Student: The target is immunity protein 35 of a polymorphic toxin system, from Streptosporangiaceae.

Target sequence: MPATPMRAPDESAARHQRLVRLGLEVSRHRPARLIRRPNGQWALTVGTETVYCAGAEGVYAYVTHHGLILSPANDEGILHAATHLAGGFTR

Starting antibody Fv, numbered sequentially along each chain: VH: QVQLVQSGAEVKKPGSSVKVSCKASGGTYNVYLISWVRQAPGQGLEYLGWIITVLGGDKYNEKFKGRVTITADKSTSTAYMELSSLRSEDTAVYYCARRDVWDDDEDSQGEYWGQGTMVTVSS VL: DVVMTQSPLSLPVTLGQPASISCRSSQSLVNSNGKQSLYWFQQRPGQSPRRLIYKLSNRDSGVPDRFSGSGSGTDFTLKISRVEAEDVGVYYCMQRLQPPRTFGQGTKLEIK

Computed backbone of the complex, before any changes:
Amino acid sequence: MPATPMRAPDESAARHQRLVRLGLEVSRHRPARLIRRPNGQWALTVGTETVYCAGAEGVYAYVTHHGLILSPANDEGILHAATHLAGGFTR
Amino acid sequence: QVQLVQSGAEVKKPGSSVKVSCKASGGTYNVYLISWVRQAPGQGLEYLGWIITVLGGDKYNEKFKGRVTITADKSTSTAYMELSSLRSEDTAVYYCARRDVWDDDEDSQGEYWGQGTMVTVSS
Amino acid sequence: DVVMTQSPLSLPVTLGQPASISCRSSQSLVNSNGKQSLYWFQQRPGQSPRRLIYKLSNRDSGVPDRFSGSGSGTDFTLKISRVEAEDVGVYYCMQRLQPPRTFGQGTKLEIK
């Protein structure tokens, strides 16, 4: 067997969990809703923004519905994305 | 209605390299995973590796370590697979395949395949 | 690498009759969420492969309901309840749990 371990978790669950974490962080500051779209994707709505978690194989990011990458979907990235979504920093 | 169109057939000498392109069109999102799979004449399927467009991240089948390079150009929506130090056993049809990495439930958005690119390695 | 072993390798079938293709993996394909990372592909003569079944038993869009996948852990089955002429081709199982992703050897389904 190869010596390098590989990631085994369900990609869909990993994306969903990351989106839940972002929603929890944003909710500390303003309303955020996690919704399930008709095409089966989870989306986080915050004001007029709609955000997804995209990625696979350990590489994940928060992305707007127009394709803007907000941040990596990791601990530091959650804070950056939440700051954007909380509305106090966009020019 | 995602479509993947691959570059045309190639005839190569042993020891050279080949670079196969895979242009994606259609689809809603610009972040997706492109896999490369090959099939030698009369044989089964063999996985080469993948790349996630825009975000980066790639992984190769260890069998091809050092010989395969997978890249993507987001401005042209095109992925590339380059195989170096070609041998006669690399003669195969090379396929690209795309799946969405936005699907939060069970791969339900499908998987799309290119038409294949025949690469023939002969003296 | 996870070895995927298919049987039979050749499967002649009479039109309208059921067909069953087995796939065995050298390791369990159950992931951390209890889902099974087992996939089935069809390759019709002269065509690219097409995914039929994802994560054990889920049919892709446009796949007829005569196709079904089942199994547990290391033993998996693709069934076609009533074979039609368009089902001729080679069928592959694949695992996506442990890199590299690996395919079975293929099962050639033919109408006799």

Tutor: All structures and binding effects here, however plausible, are computed rather than measured.

Student: The first round combines heavy-chain W102F with light-chain S37D. The tryptophan rests against target Y52, A54 and V63, while the serine has no steady partner. What happens?

Tutor: Computed binding goes down, so the start remains the working design. The variant cannot be placed reliably on the target, leaving no contacts to explain why.

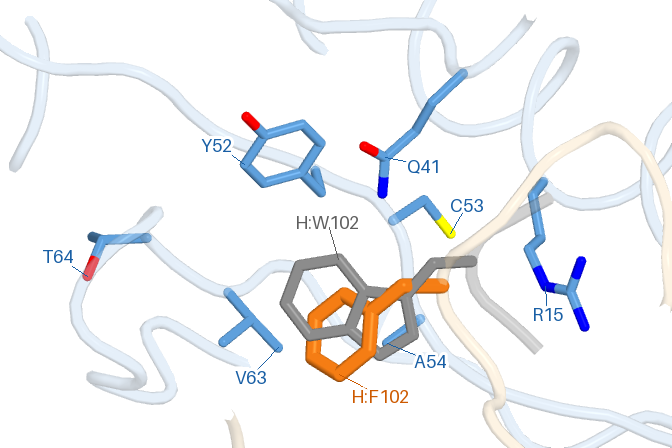
Heavy-chain W102F near target Y52, A54 and V63, with the old side chain gray, the new one orange and target residues blue. The close-ups each come from a single predicted structure, whose polar contacts are dashed; a bond that most other predictions lack is treated as absent in the text.

Student: Next come heavy-chain V101G/W102R and light-chain N33D/P99D. Beside the tryptophan, V101 makes backbone hydrogen bonds with target R15 and G55. N33 touches target D10, and P99 has no regular contact.

Tutor: This is expected to reduce affinity. Again the placement is uncertain. Putting a charge on a largely nonpolar patch, or an acid beside target D10, could be costly.

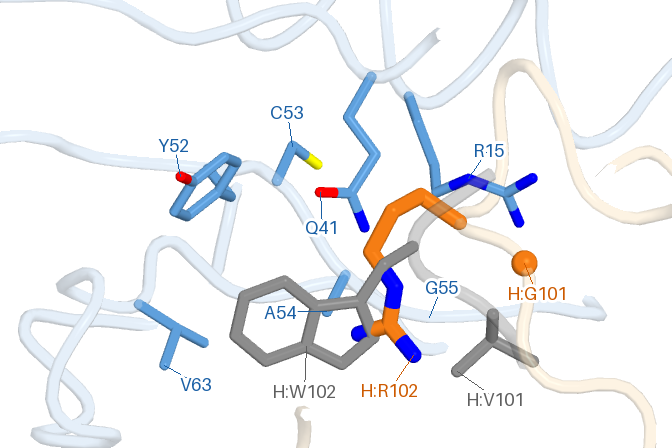
Heavy-chain V101G/W102R, overlaid on the earlier pose, near target Y52, G55 and V63.

Student: What about heavy-chain V101Y/D103L/Q109Y with light-chain N33G? Like V101, D103 has a backbone hydrogen bond to target R15. Q109 has no steady partner, and N33 meets target D10.

Tutor: It underperforms in silico. With no dependable structure, the loss cannot be traced to any one change.

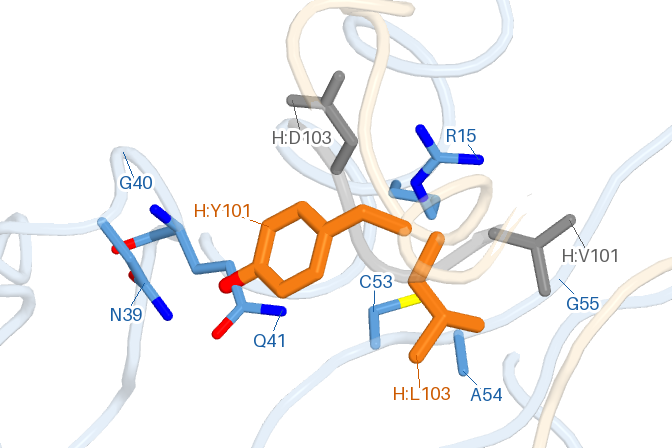
Heavy-chain V101Y/D103L, overlaid on the earlier pose, near target R15, Q41 and G55.

Student: Now heavy-chain V31I/D103L comes with light-chain R101K. V31 grazes target A54, D103 bonds to target R15, and R101 forms a salt bridge with target E57.

Tutor: This is predicted to bind more tightly and becomes the working design. L103 keeps the backbone bond and adds contact with target Q41, K101 preserves the bridge, and I31 brushes target V63. Heavy-chain R99 also gains a bridge to target E57. Added packing and charge pairing may help, but no change is isolated.

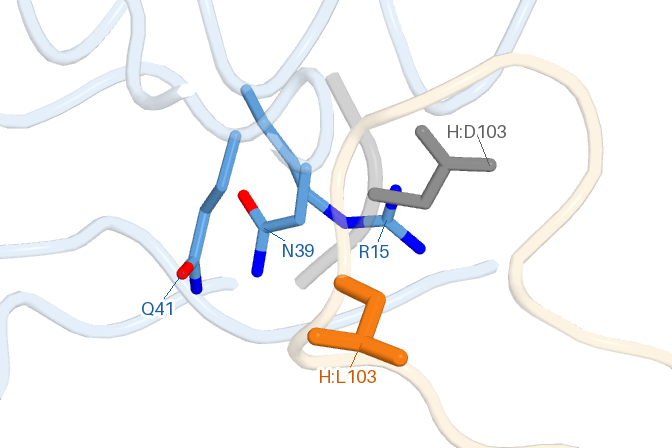
Heavy-chain D103L beside target R15, N39 and Q41.

Student: How does heavy-chain W102F/D104Y fare? W102 covers its patch and has a backbone bond to target Q41. D104 bonds to target S12 and pairs with target R15.

Tutor: It is inferior by the score. F102 still covers target Y52, A54 and V63, while Y104 lies along target N39, G40 and Q41. The R15 bridge disappears, as do those from heavy-chain R99 to target E11 and light-chain K55 to target D10. Together, those losses may explain it.

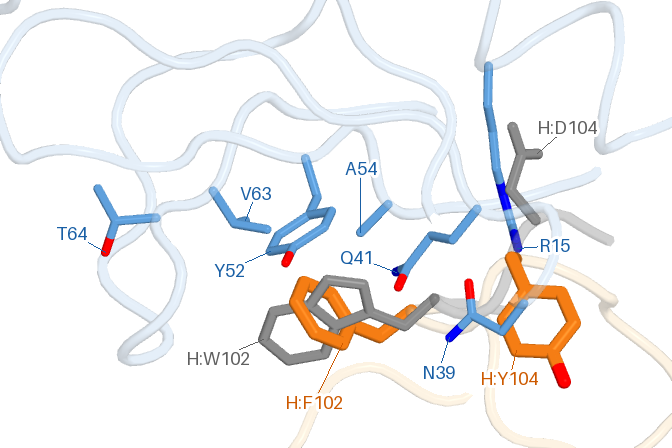
Heavy-chain W102F/D104Y with target R15, N39, Q41 and Y52.

Student: Take heavy-chain L33F with light-chain S32G/N33L. L33 skims target A56 and E57, S32 touches target R7 and shares a backbone bond with A8, and N33 lightly meets target D10 and A13.

Tutor: Predicted binding is weaker, and the antibody shifts. Heavy-chain F33 contacts target A56, light-chain G32 bonds to target D10, and light-chain L33 reaches target S12, G40 and Q41. Heavy-chain R99 loses its salt bridges, which may outweigh these gains.

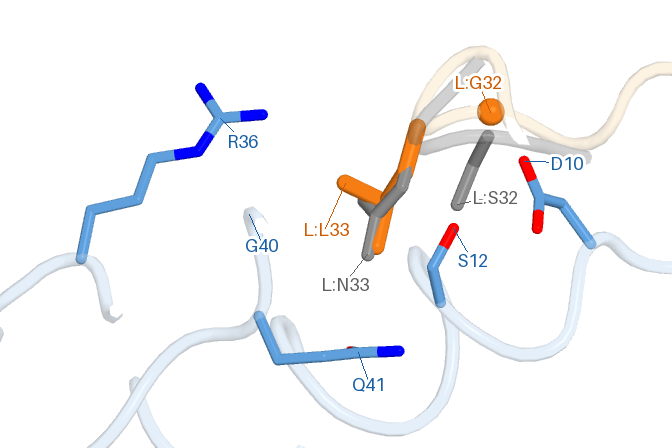
Light-chain S32G/N33L near target D10, S12 and Q41, with the old binder overlaid on the new pose.

Student: And heavy-chain S108A with light-chain S32I? S108 has no steady partner, whereas S32 holds target R7 and A8.

Tutor: Computed binding is about the same, and the working design stays. A108 remains unengaged, and I32 leans on target P9, perhaps trading a backbone bond for comparable nonpolar contact.

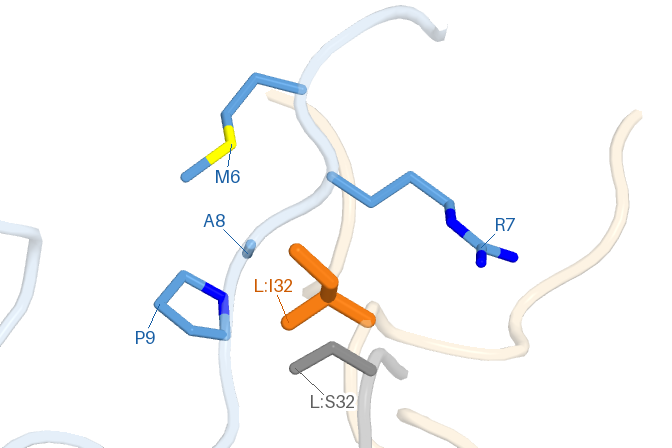
Light-chain S32I beside target R7, A8 and P9.

Student: Next is heavy-chain V54A/W102F/G110M with light-chain N31L. V54 grazes target I69, W102 occupies its patch, G110 has no regular contact, and N31 skims target R7 through D10.

Tutor: The set outperforms in silico and is carried forward. L31 settles against target A8 and D10, F102 keeps the patch, and A54 and M110 add no new contact. Heavy-chain Y29 now meets target G67, and heavy-chain I31 meets target V63 and I69. Broader packing is a plausible reason. W102F also appears in losing rounds, so it cannot take the credit alone.

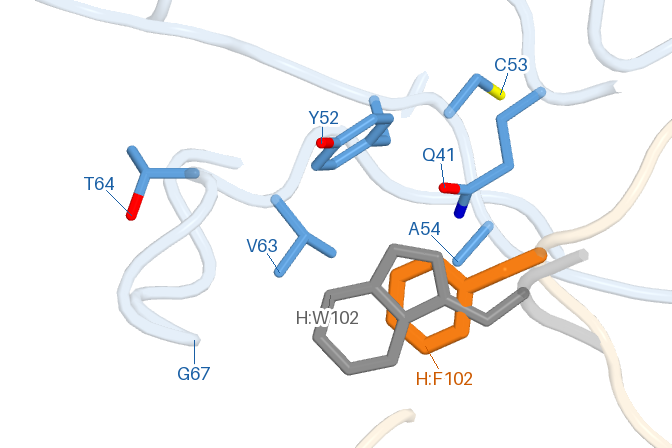
Heavy-chain W102F among target Y52, A54, V63 and G67.

Student: What does heavy-chain R99F/D105N do? R99 bridges target E11 and E57, and D105 touches target G40.

Tutor: It is expected to reduce affinity. F99 finds no steady partner, and N105 only brushes target N39. Removing a positive charge from between acidic residues is the likely cost.

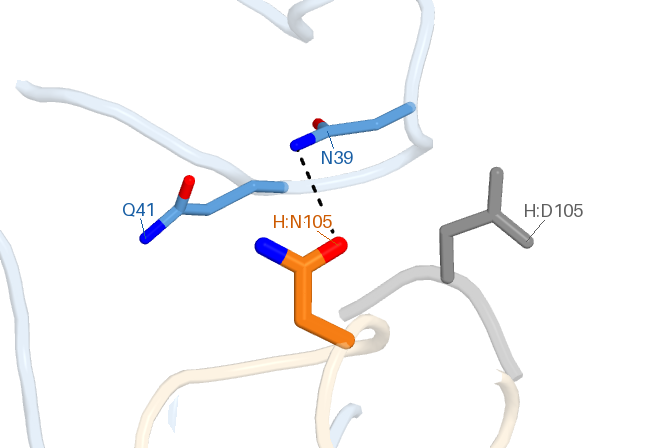
Heavy-chain D105N near target N39 and Q41, with the old binder overlaid on the new pose.

Student: Consider heavy-chain L55H/D104Y. L55 sits against target A61 and I69, while D104 bridges target R15 and hydrogen bonds with target S12 and W42.

Tutor: Computed binding goes down. H55 keeps its neighbors and bonds to the backbone of target A54, and Y104 contacts target S12, R36, G40 and W42. The R15 bridge goes, as does the one from heavy-chain R99 to target E57. With gains and losses mixed, the contacts give no clear explanation.

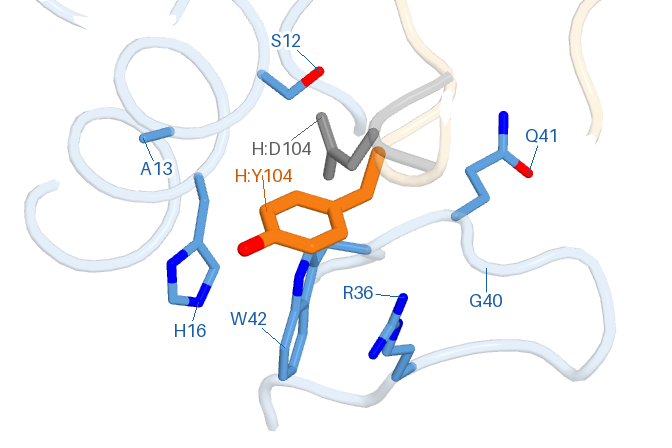
Heavy-chain D104Y among target S12, R36, G40 and W42.

Student: Then heavy-chain Y29F/I52T with light-chain L31I/N33E? Y29 bonds to the backbone of target H65, I52 covers target A56 and V59, L31 touches target A8 and D10, and N33 hydrogen bonds to that aspartate.

Tutor: This is predicted to bind far more weakly. The pose moves, with F29 against target H66 and G67 and I31 against target P9 and D10, while T52 and E33 disengage. Lost nonpolar packing and repulsion from target D10 may both contribute.

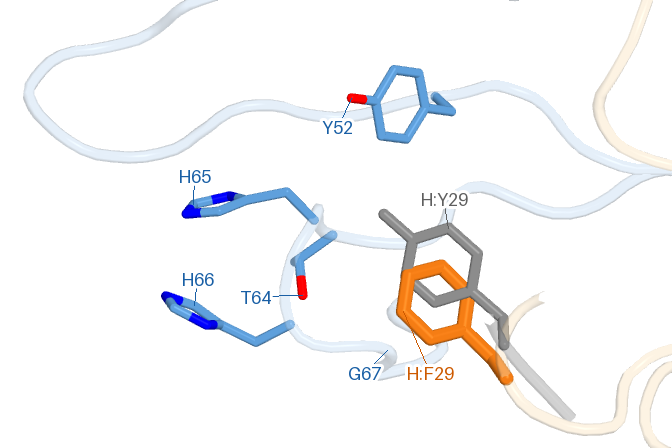
Heavy-chain Y29F beside target H65, H66 and G67.

Student: How about heavy-chain L103E with light-chain L31R? L103 contacts target R15 and Q41, and L31 lies against target A8 and D10.

Tutor: The pair underperforms in silico. E103 keeps only the backbone bond to target R15, R31 has no stable contact, and light-chain V30 and S32 let go of target R7 and A8. A nearby acid apparently does not guarantee that arginine can replace leucine's packing.

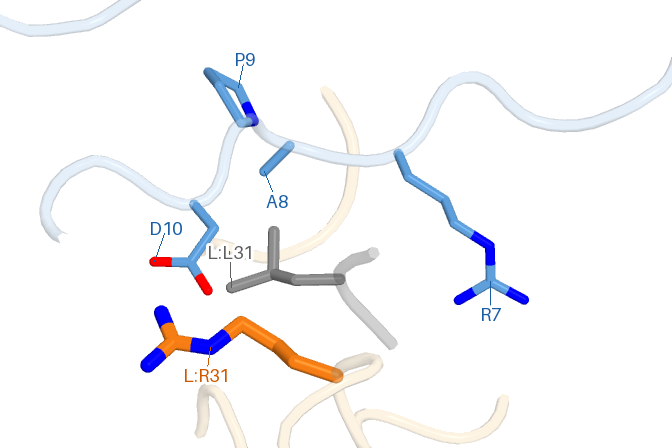
Light-chain L31R near target R7, A8, P9 and D10.

Student: Now heavy-chain V101T/E106D with light-chain L31G. V101 rests on target G55 and shares a backbone bond with it, E106 sits near the like-charged target D10, and L31 covers target A8 and D10.

Tutor: Computed binding goes down sharply. The antibody shifts, T101 loses its hold, D106 grazes target Q41, and G31 scarcely reaches target D10. Light-chain contacts with target R7 and A8 vanish again. The valine and leucine may help seat their loops, though their effects are not separated.

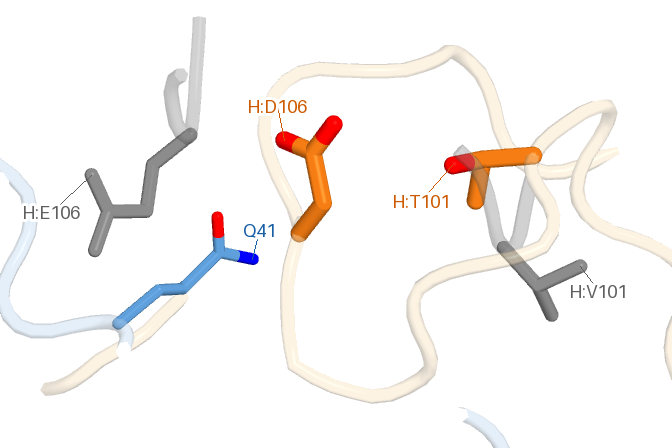
Heavy-chain V101T/E106D near target Q41, with the old binder overlaid on the new pose.

Student: What of heavy-chain I31V/F102L with light-chain L97V? I31 touches target V63 and I69, F102 covers target Y52, A54 and V63, and L97 meets target A8.

Tutor: It is far inferior by the score. L102 keeps target Y52 and A54 and makes a backbone bond to Q41, but neither heavy-chain position reaches target V63. V97 only skims target A8. The smaller side chains probably leave nonpolar surface poorly covered.

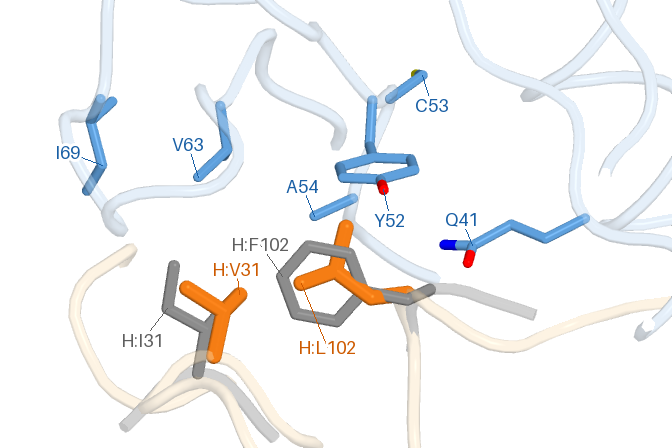
Heavy-chain I31V/F102L with target Y52, A54, V63 and I69.

Student: And heavy-chain R99V/S108N? R99 pairs with target E11 and E57, and S108 now bonds to the backbone of target N39.

Tutor: Affinity is expected to fall. V99 makes no lasting contact, and N108 only brushes target N39. This again suggests that the arginine's charge matters.

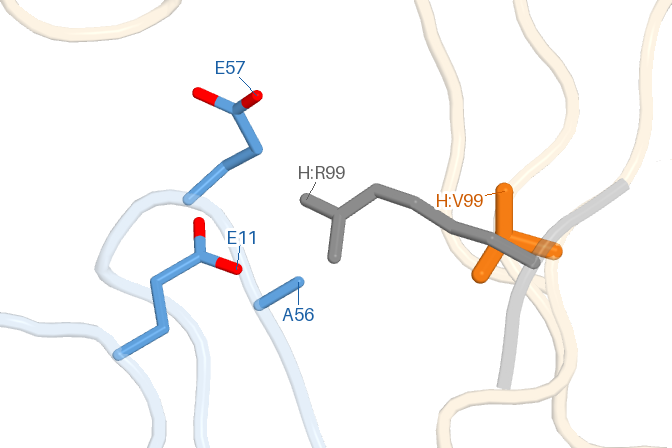
Heavy-chain R99V near target E11, A56 and E57.

Student: Next is heavy-chain Y29W/R99S. Y29 contacts target H65 and G67, and R99 has the same acidic partners.

Tutor: The variant is predicted to bind more weakly. W29 spreads over target H65, H66 and G67, while S99 is unengaged. Light-chain R96 takes over the bridges to target E11 and E57, but heavy-chain F102 loses target V63 and heavy-chain D104 loses its bridge to target R15. The rearrangement may cost more than it restores.

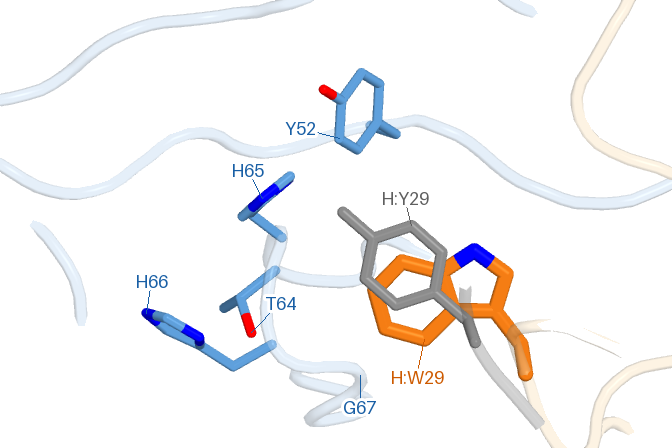
Heavy-chain Y29W beside target H65, H66 and G67.

Student: What happens with heavy-chain W50R/D104Y? W50 lies against target E57, and D104 engages target S12, R15 and W42.

Tutor: This is expected to enhance affinity greatly and becomes the working design. R50 forms a salt bridge with target E57, which heavy-chain R99 releases while keeping target E11. Y104 and heavy-chain F102 make backbone bonds to target R15, and heavy-chain L103 reaches target Y52. Since D104Y otherwise appears in losing rounds, the new charge pair is the likelier cause, although no variant isolates it.

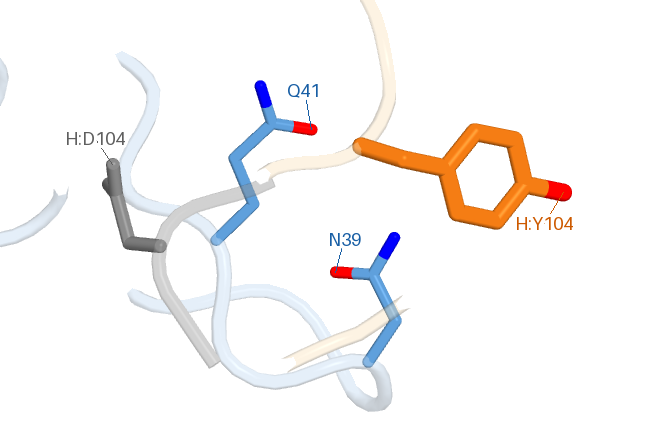
Heavy-chain D104Y near target N39 and Q41, with the old binder overlaid on the new pose.

Student: Which design is best overall?

Tutor: That one, which is far superior to the start by the score. It carries heavy-chain V31I/W50R/V54A/W102F/D103L/D104Y/G110M and light-chain N31L/R101K.

Its sequence is: VH: QVQLVQSGAEVKKPGSSVKVSCKASGGTYNIYLISWVRQAPGQGLEYLGRIITALGGDKYNEKFKGRVTITADKSTSTAYMELSSLRSEDTAVYYCARRDVFLYDEDSQMEYWGQGTMVTVSS VL: DVVMTQSPLSLPVTLGQPASISCRSSQSLVLSNGKQSLYWFQQRPGQSPRRLIYKLSNRDSGVPDRFSGSGSGTDFTLKISRVEAEDVGVYYCMQRLQPPKTFGQGTKLEIK

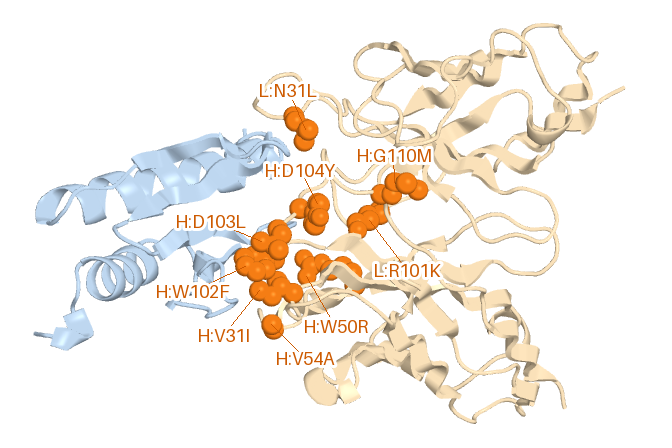
The whole final complex, with the target pale blue, the binder pale orange and side chains that differ from the start as orange spheres.

Student: So what does this target want from a binder?

Tutor: The predictions favor positive side chains facing its acids: heavy-chain R50 and light-chain R96 and K101 at target E57, heavy-chain R99 at target E11, and light-chain K55 at target D10.

They also favor ample nonpolar coverage. Heavy-chain I31 and an aromatic ring at heavy-chain 102 cover the patch of target Y52, A54, V63 and I69, while heavy-chain I52 and L55 cover target A56, V59 and A61. Heavy-chain V101 holds the backbone of target G55. Light-chain L31 lies against target A8 and D10, with the neutral light-chain N33 supplying a hydrogen bond to that aspartate.

Because changes come in groups, each preference is an inference. Still, the predictions argue against removing the charge of heavy-chain R99, replacing heavy-chain V101 or light-chain N33, trimming heavy-chain I31 and F102 together, or putting charged or polar groups where these nonpolar side chains meet the target.